# A helical binder against a four helix bundle protein

The starting design is a 78-residue minibinder set against a four helix bundle protein from the Bacteroidota/Chlorobiota group. All structures here are computed, and every verdict on binding is a prediction from a modeled interface, not a measurement.

Target sequence: MKDFRVLRVWEKSHQLVLDIYAISKNFPKDELFGLVSQIRRSAVSIPSNISERCGRLSDAELAKFMVIASGSASELEYQLLLSKDLHFLTLDEYEILANDLTEIHKMLNSFIKKLNSK

Starting binder sequence: DEFVRYLKRKLANGEKPTQDDKDRMKAKALEVADKIADSDAERAKMRSDVERNFAQASSDDAEFLRVYLSDFEDAAQQ

Structure prediction before any mutation:
Amino acid sequence: MKDFRVLRVWEKSHQLVLDIYAISKNFPKDELFGLVSQIRRSAVSIPSNISERCGRLSDAELAKFMVIASGSASELEYQLLLSKDLHFLTLDEYEILANDLTEIHKMLNSFIKKLNSK
Amino acid sequence: DEFVRYLKRKLANGEKPTQDDKDRMKAKALEVADKIADSDAERAKMRSDVERNFAQASSDDAEFLRVYLSDFEDAAQQ
Repeated sequence: MKDFRVLRVWEKSHQLVLDIYAISKNFPKDELFGLVSQIRRSAVSIPSNISERCGRLSDAELAKFMVIASGSASELEYQLLLSKDLHFLTLDEYEILANDLTEIHKMLNSFIKKLNSK
Repeated sequence: DEFVRYLKRKLANGEKPTQDDKDRMKAKALEVADKIADSDAERAKMRSDVERNFAQASSDDAEFLRVYLSDFEDAAQQ
């Protein structure tokens, strides 16, 4: 299945991954295997669960992977907030990333509703 | 390092990592933690983080290891 909405949310989530990798390079070095690793894993999980390997799945199975991606988005929302509160992100950096993530999260949830309603 | 290059190639080819691959990567991460930490407290924290990460179940070991290899590349630039 080659839904345009799937491609769009994938593209946005891929860009978010790139942004997360770039910004997390500035986190304290003792977080390299801590918060840096956690935030990168949550970010990568989003486009990974959207990926083309789901192209032949039923709507129900595709919805399952989109739910996993949505859960990863929720984890990342917390991790971004924590990064801001620990002063690893500036308020401006946090707001940009958090706003992008909120948009992706809304797109995932909207798509899940469509898949479940047929 | 030879193992890091091996694992990067294996994952790029889409091959599934083994438990041995995970164990060896964990050992390398502990080495990096020991190398870059500036204090005993930092080293203990970083080693604890590594232990926690590898103790947790992962639904996709290849994804987990890809992220970890990226972290190695960042450490190598320090």

Binder helices 2 and 3 lie along the target loop from K29 to G34, where the binder's A29, V32, M46, D49 and V50 gather around target F33, joined by Y68 from helix 4. Helix 4 also meets target Y21, R40, R41, V44, S45 and S48. Each mutant is built on and compared with the baseline, the best design so far.

## The F33 loop and its acidic neighbors

Would A33K make the binder better? Probably not; it looks far worse. The alanine, on binder helix 2, only grazes target F33, and with lysine there is no reliable model of the complex. A long, charged side chain may fit poorly beside the aromatic ring.

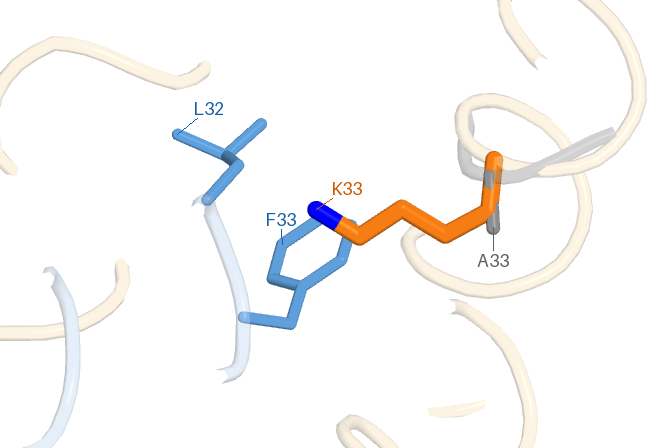
A33K laid onto the baseline's pose near target L32 and F33, with the old side chain gray, the new one orange and target residues blue. Only one of the repeated predictions is pictured each time, with dashes for its possible hydrogen bonds; the discussion ignores those that don't recur across predictions.

Is K45Y likely to hurt the interaction? Yes, it likely hurts it badly. On binder helix 3, K45 hydrogen-bonds to the backbone of target D30 and forms a salt bridge with target E31. The mutant cannot be placed with confidence, plausibly because tyrosine lacks the positive charge that suits this acidic patch.

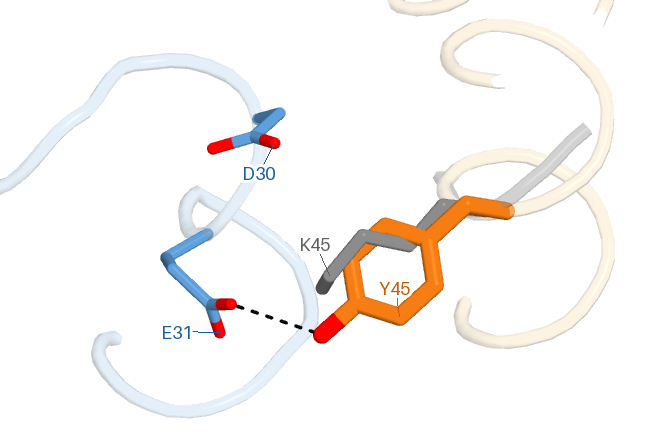
K45Y beside target D30 and E31.

## The R41 helix and the adjoining loop

If we make N53D and E63Q, do we lose affinity? No, predicted affinity is kept. On binder helix 3, position 53 trades a hydrogen bond to the target F33 backbone for a salt bridge with target R41. On helix 4, Q63 keeps target V44 and S48 but loses S45, while binder V67 leaves V44. Gains and losses may cancel, and neither replacement is retained.

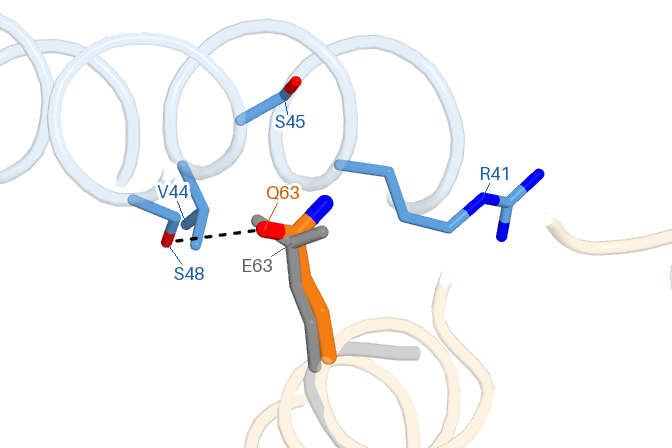
E63Q with target R41, V44, S45 and S48.

In which direction does F64L push binding? Nowhere; predicted binding stays put, as does the baseline. Both side chains rest against target R41 from binder helix 4, suggesting that a ring is not essential here. Elsewhere, the binder gains contact with target F33 and S37 and loses some with V44 and S45.

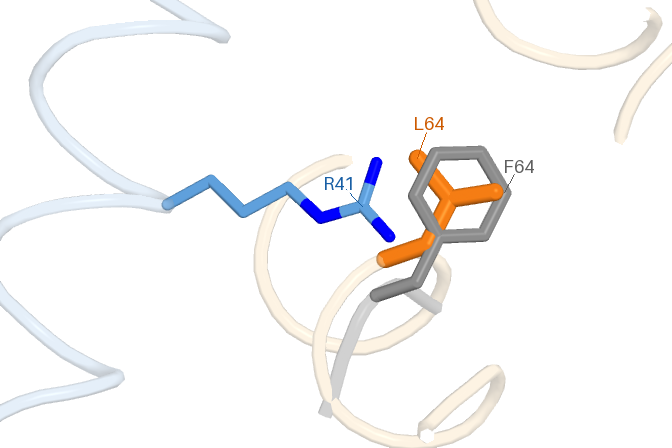
F64L against target R41.

On a budget that covers only improved binders, does D49I qualify? It doesn't; predicted binding drops sharply. D49, on binder helix 3, lies against target F33 and G34, close to the like charge of E31. Removing that repulsion sounds helpful, yet the mutant has no dependable placement, and the contacts do not explain why.

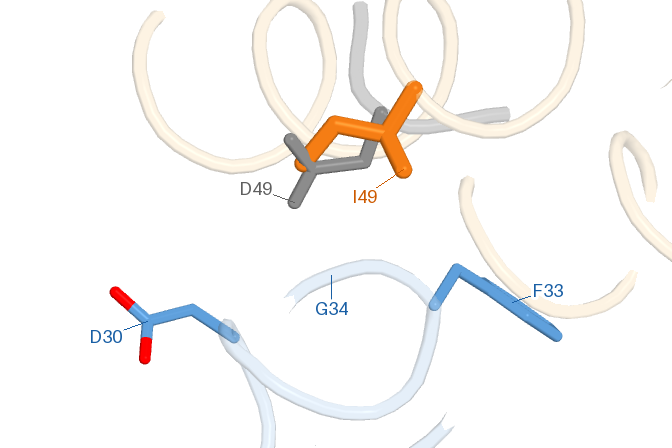
D49I near target D30, F33 and G34.

Hypothetically, would N53D with F72L make binding worse or better? Far better, by prediction, and both enter the baseline. Binder D53 again bridges to target R41. On helix 4, F72 has no steady partner, whereas L72 reaches target F33. Binder A33 also settles against that ring, and binder S70 hydrogen-bonds to target Y21. Closer packing around F33 may explain the gain, though neither replacement is tested alone.

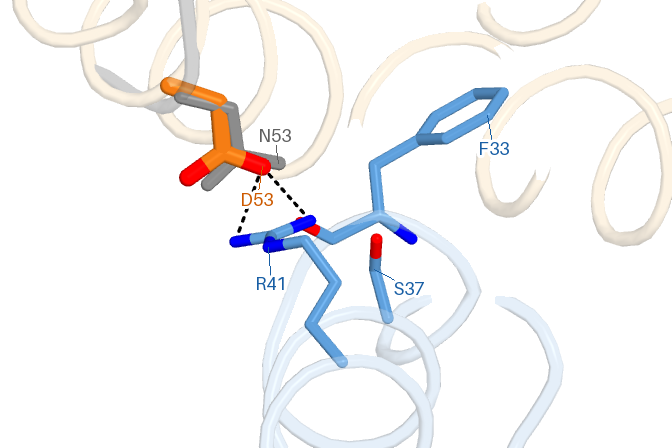
N53D with target F33, S37 and R41.

## Around L32 and R40

Would L7I with D71G make the binder better? Probably, yes, and both are carried forward. Position 7, on binder helix 1, has no steady target contact either way. On helix 4, D71 touches target L32, hydrogen-bonds to S37 and pairs with R40, while glycine only brushes L32 and R40. Binder S70 switches its hydrogen bond from target Y21 to R40, and binder D53 loses its salt bridge. Burying an acid beside L32 may cost more than its bonds repay.

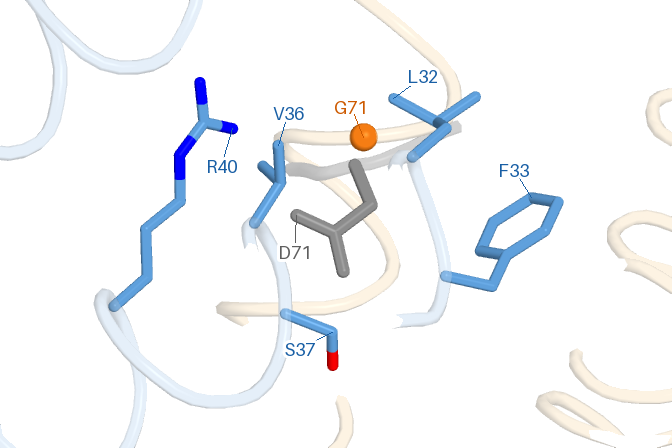
D71G among target L32, F33, V36, S37 and R40.

Are V32F and D61W together likely to hurt the interaction? Yes, they likely do. On binder helix 2, F32 keeps target F33 and adds L32, but in a binder loop, W61 gives up the aspartate's salt bridge to target R41 and finds no steady partner. The lost charge pair may outweigh the added packing.

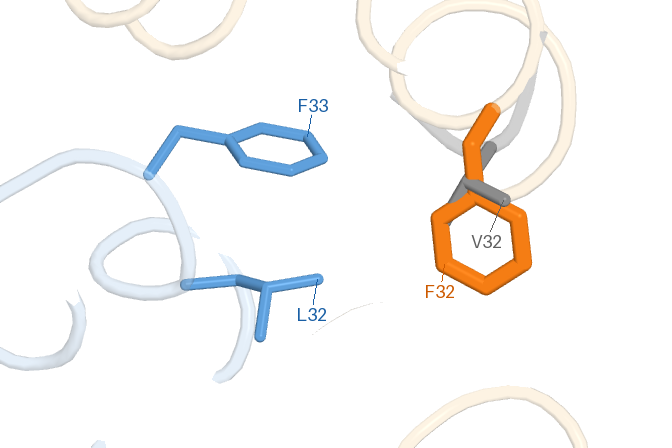
V32F beside target L32 and F33.

If we make A29E and E63S, do we lose affinity? Yes, predicted affinity falls steeply, and the mutant's placement is uncertain. Binder A29, on helix 2, sits against target F33, while binder E63 reaches target V44 and S48. A charge against the ring could be costly, and serine may be too short for the glutamate's contacts.

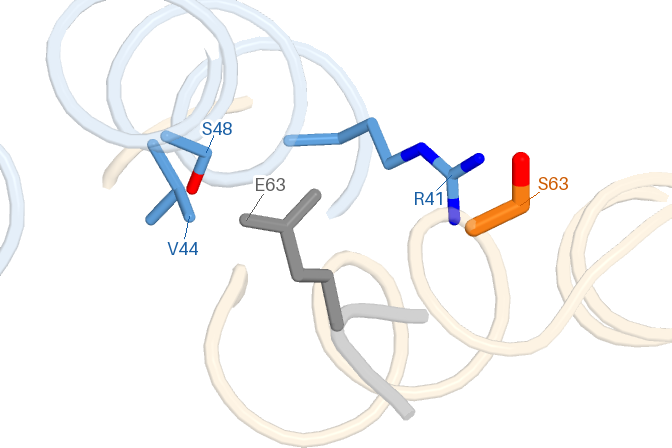
E63S laid onto the baseline's pose, with target R41, V44 and S48.

In which direction do K45N and G71N push binding? Far downward, in the model. Binder N71 gains hydrogen bonds to target R40 and the L32 backbone, but binder N45 loses the lysine's hold on target D30 and E31. That loss is a plausible cause, given K45Y, though a polar residue at 71 may also contribute.

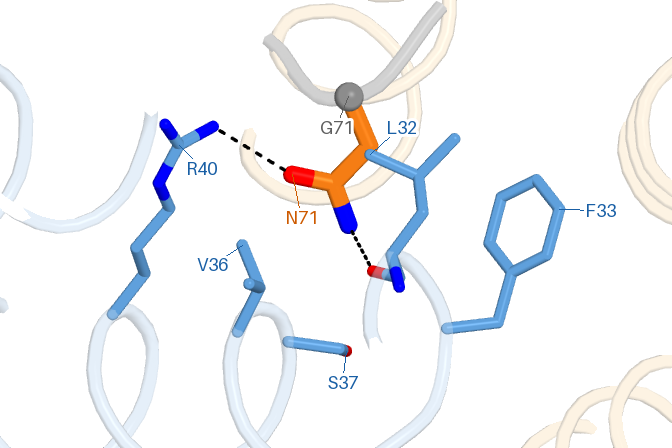
G71N among target L32, F33, V36, S37 and R40.

## The helical face from K25 to S48

If only gains in binding are worth paying for, does F64L with D74K qualify? It doesn't; computed binding goes far down. Binder L64 still meets target R41. Along helix 4, K74 hydrogen-bonds to the target K25 backbone but forfeits the aspartate's salt bridge to target R40. Since F64L alone is neutral in the starting design, suspicion falls on placing a positive charge near two basic residues.

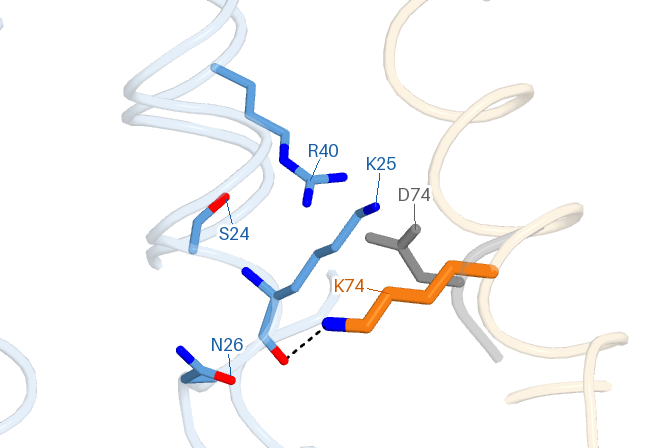
D74K with target S24, K25, N26 and R40.

Would R66Q with V67I make binding worse or better? Neither, according to the prediction, so the baseline stands. Both lie on binder helix 4, where position 66 has no lasting target contact. I67 keeps the valine's contacts with target S37, R40 and R41 and extends to V44, with no evident net benefit.

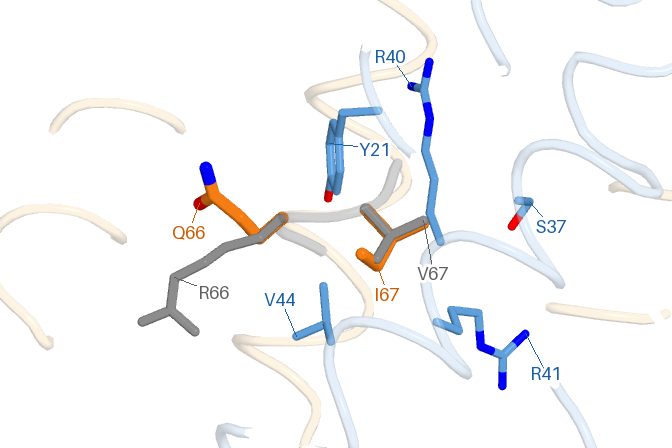
V67I and R66Q with target Y21, S37, R40, R41 and V44.

Would R52E with D61Y make the binder better? Probably not; it looks worse. R52, on binder helix 3, skims target F33, G34 and Q38, and glutamate loses even that. Binder Y61 cannot keep the salt bridge to target R41. Binder D53 picks up R41, as in the D61W mutant, apparently without making up the difference.

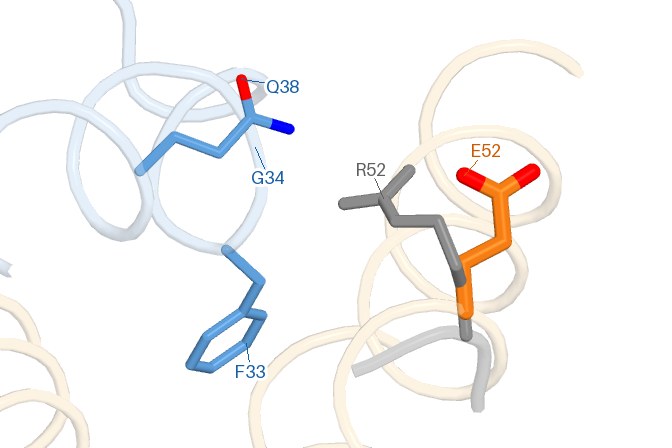
R52E near target F33, G34 and Q38.

Is E63F likely to hurt the interaction? Yes, it likely does. The binder's glutamate lies against target V44 and hydrogen-bonds to S48, whereas phenylalanine merely leans on S48. The site seems to prefer a long polar side chain, which fits glutamine keeping that bond in an earlier mutant.

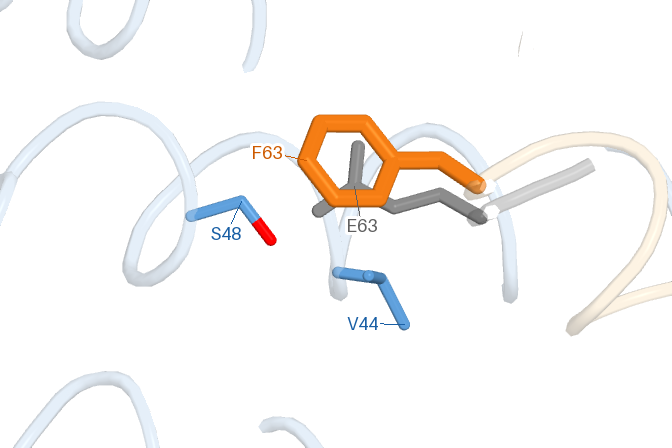
E63F beside target V44 and S48.

## From K29 to R41

If we make I36R and F64A, do we lose affinity? Yes, a large fall is predicted, with no trustworthy bound arrangement. I36, on binder helix 2, hydrogen-bonds through its backbone to target K29, whose charge might repel an arginine. Alanine at binder position 64 probably cannot cover target R41 as phenylalanine and leucine do. Either replacement could be responsible.

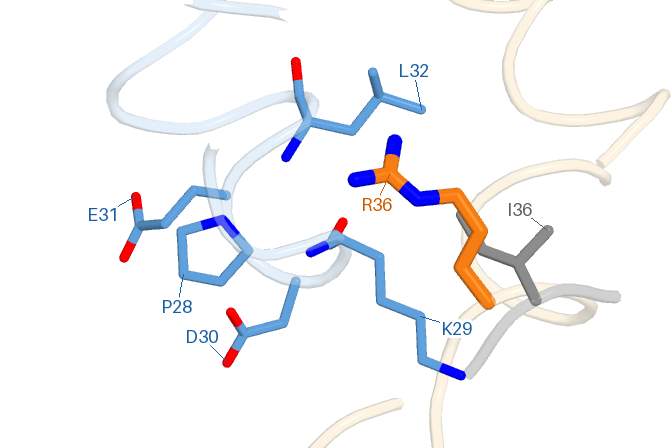
I36R laid onto the baseline's pose, with target P28, K29, D30, E31 and L32.

In which direction does G71L push binding? Upward, by prediction, and it joins the baseline. Where the binder's glycine hardly reaches the target, leucine nestles among target L32, F33, V36, S37 and R40. As the only replacement, it earns the credit. It appears to fill a largely nonpolar hollow that glycine leaves empty and that aspartate and asparagine suit less well.

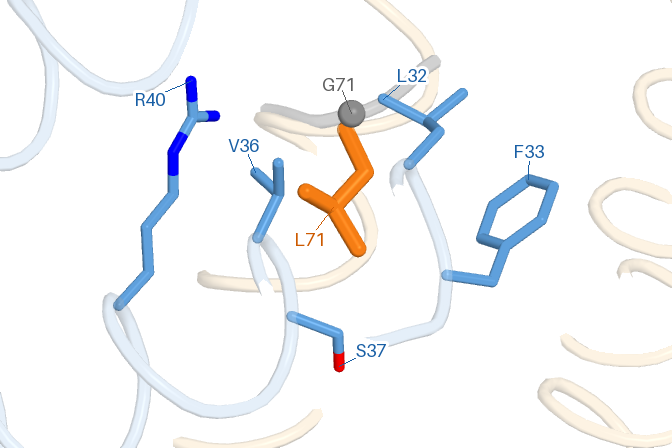
G71L among target L32, F33, V36, S37 and R40.

## The charged borders of the interface

With funds only for improvements, does K45Y with D74Y qualify? It doesn't; expected binding goes down sharply. Binder Y45 scarcely reaches target D30 and E31. Binder Y74 touches target K25 and L32 and bonds to the K25 backbone, but loses salt bridges to K25 and R40. Aromatic contact seems a poor substitute for these charge pairs.

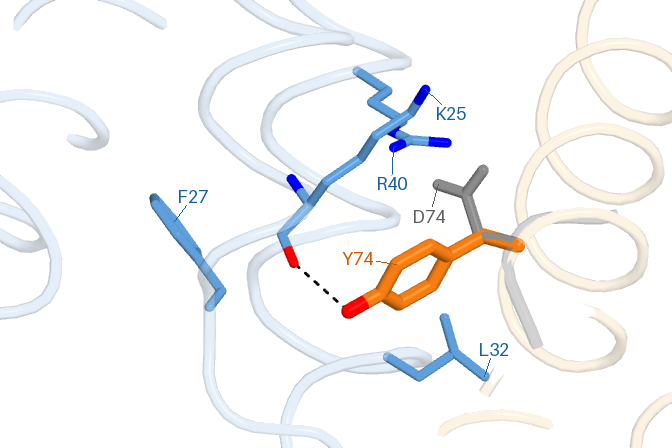
D74Y with target K25, F27, L32 and R40.

Hypothetically, would D49H with D53Y make binding worse or better? Far worse, in the model. Binder H49 stays against target F33 and G34 and adds a hydrogen bond to the G34 backbone. Binder Y53 touches target S37 but lacks the aspartate's hydrogen bond there and its salt bridge to R41. Binder K45 also swaps its backbone bond with target D30 for a salt bridge. Disturbing this polar network may be the cost.

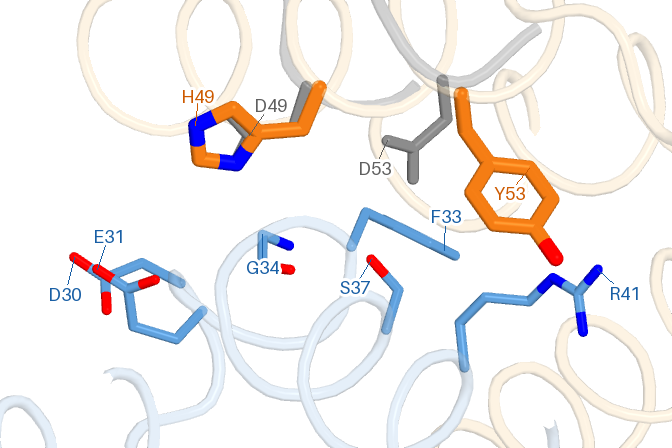
D49H and D53Y with target D30, E31, F33, G34, S37 and R41.

## The whole interface

The best design carries L7I, N53D, F72L and D71L, the last reached by way of glycine. It is predicted to bind far better than the starting design.

Final binder sequence: DEFVRYIKRKLANGEKPTQDDKDRMKAKALEVADKIADSDAERAKMRSDVERDFAQASSDDAEFLRVYLSLLEDAAQQ

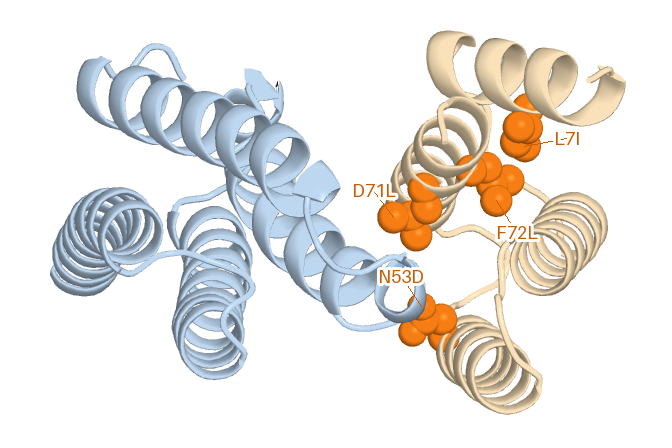
The final complex, with the target pale blue, the binder pale orange and side chains that differ from the start as orange spheres.

The predictions favor a mostly nonpolar cradle for target F33, built from binder A29, V32, A33, M46, V50, Y68 and L72, with L71 filling the neighboring hollow. Binder position 64 accepts phenylalanine or leucine against target R41, and 67 appears to accept valine or isoleucine.

Around that core, they favor complementary charges: binder K45 for target E31, binder D38 for target K29, binder D53 and probably D61 for target R41, and binder D74 for target K25 and R40. They also favor a long polar residue at binder position 63 to reach target S48, and keeping binder D49, although its role is unclear.

The models argue against charges at binder positions 29 and 33, a positive residue at 74, and aromatic rings in place of the polar partners at the rim. Several of these warnings rest on paired replacements, so the firmest are those against A33K, K45Y, D49I and E63F, each predicted to weaken binding on its own.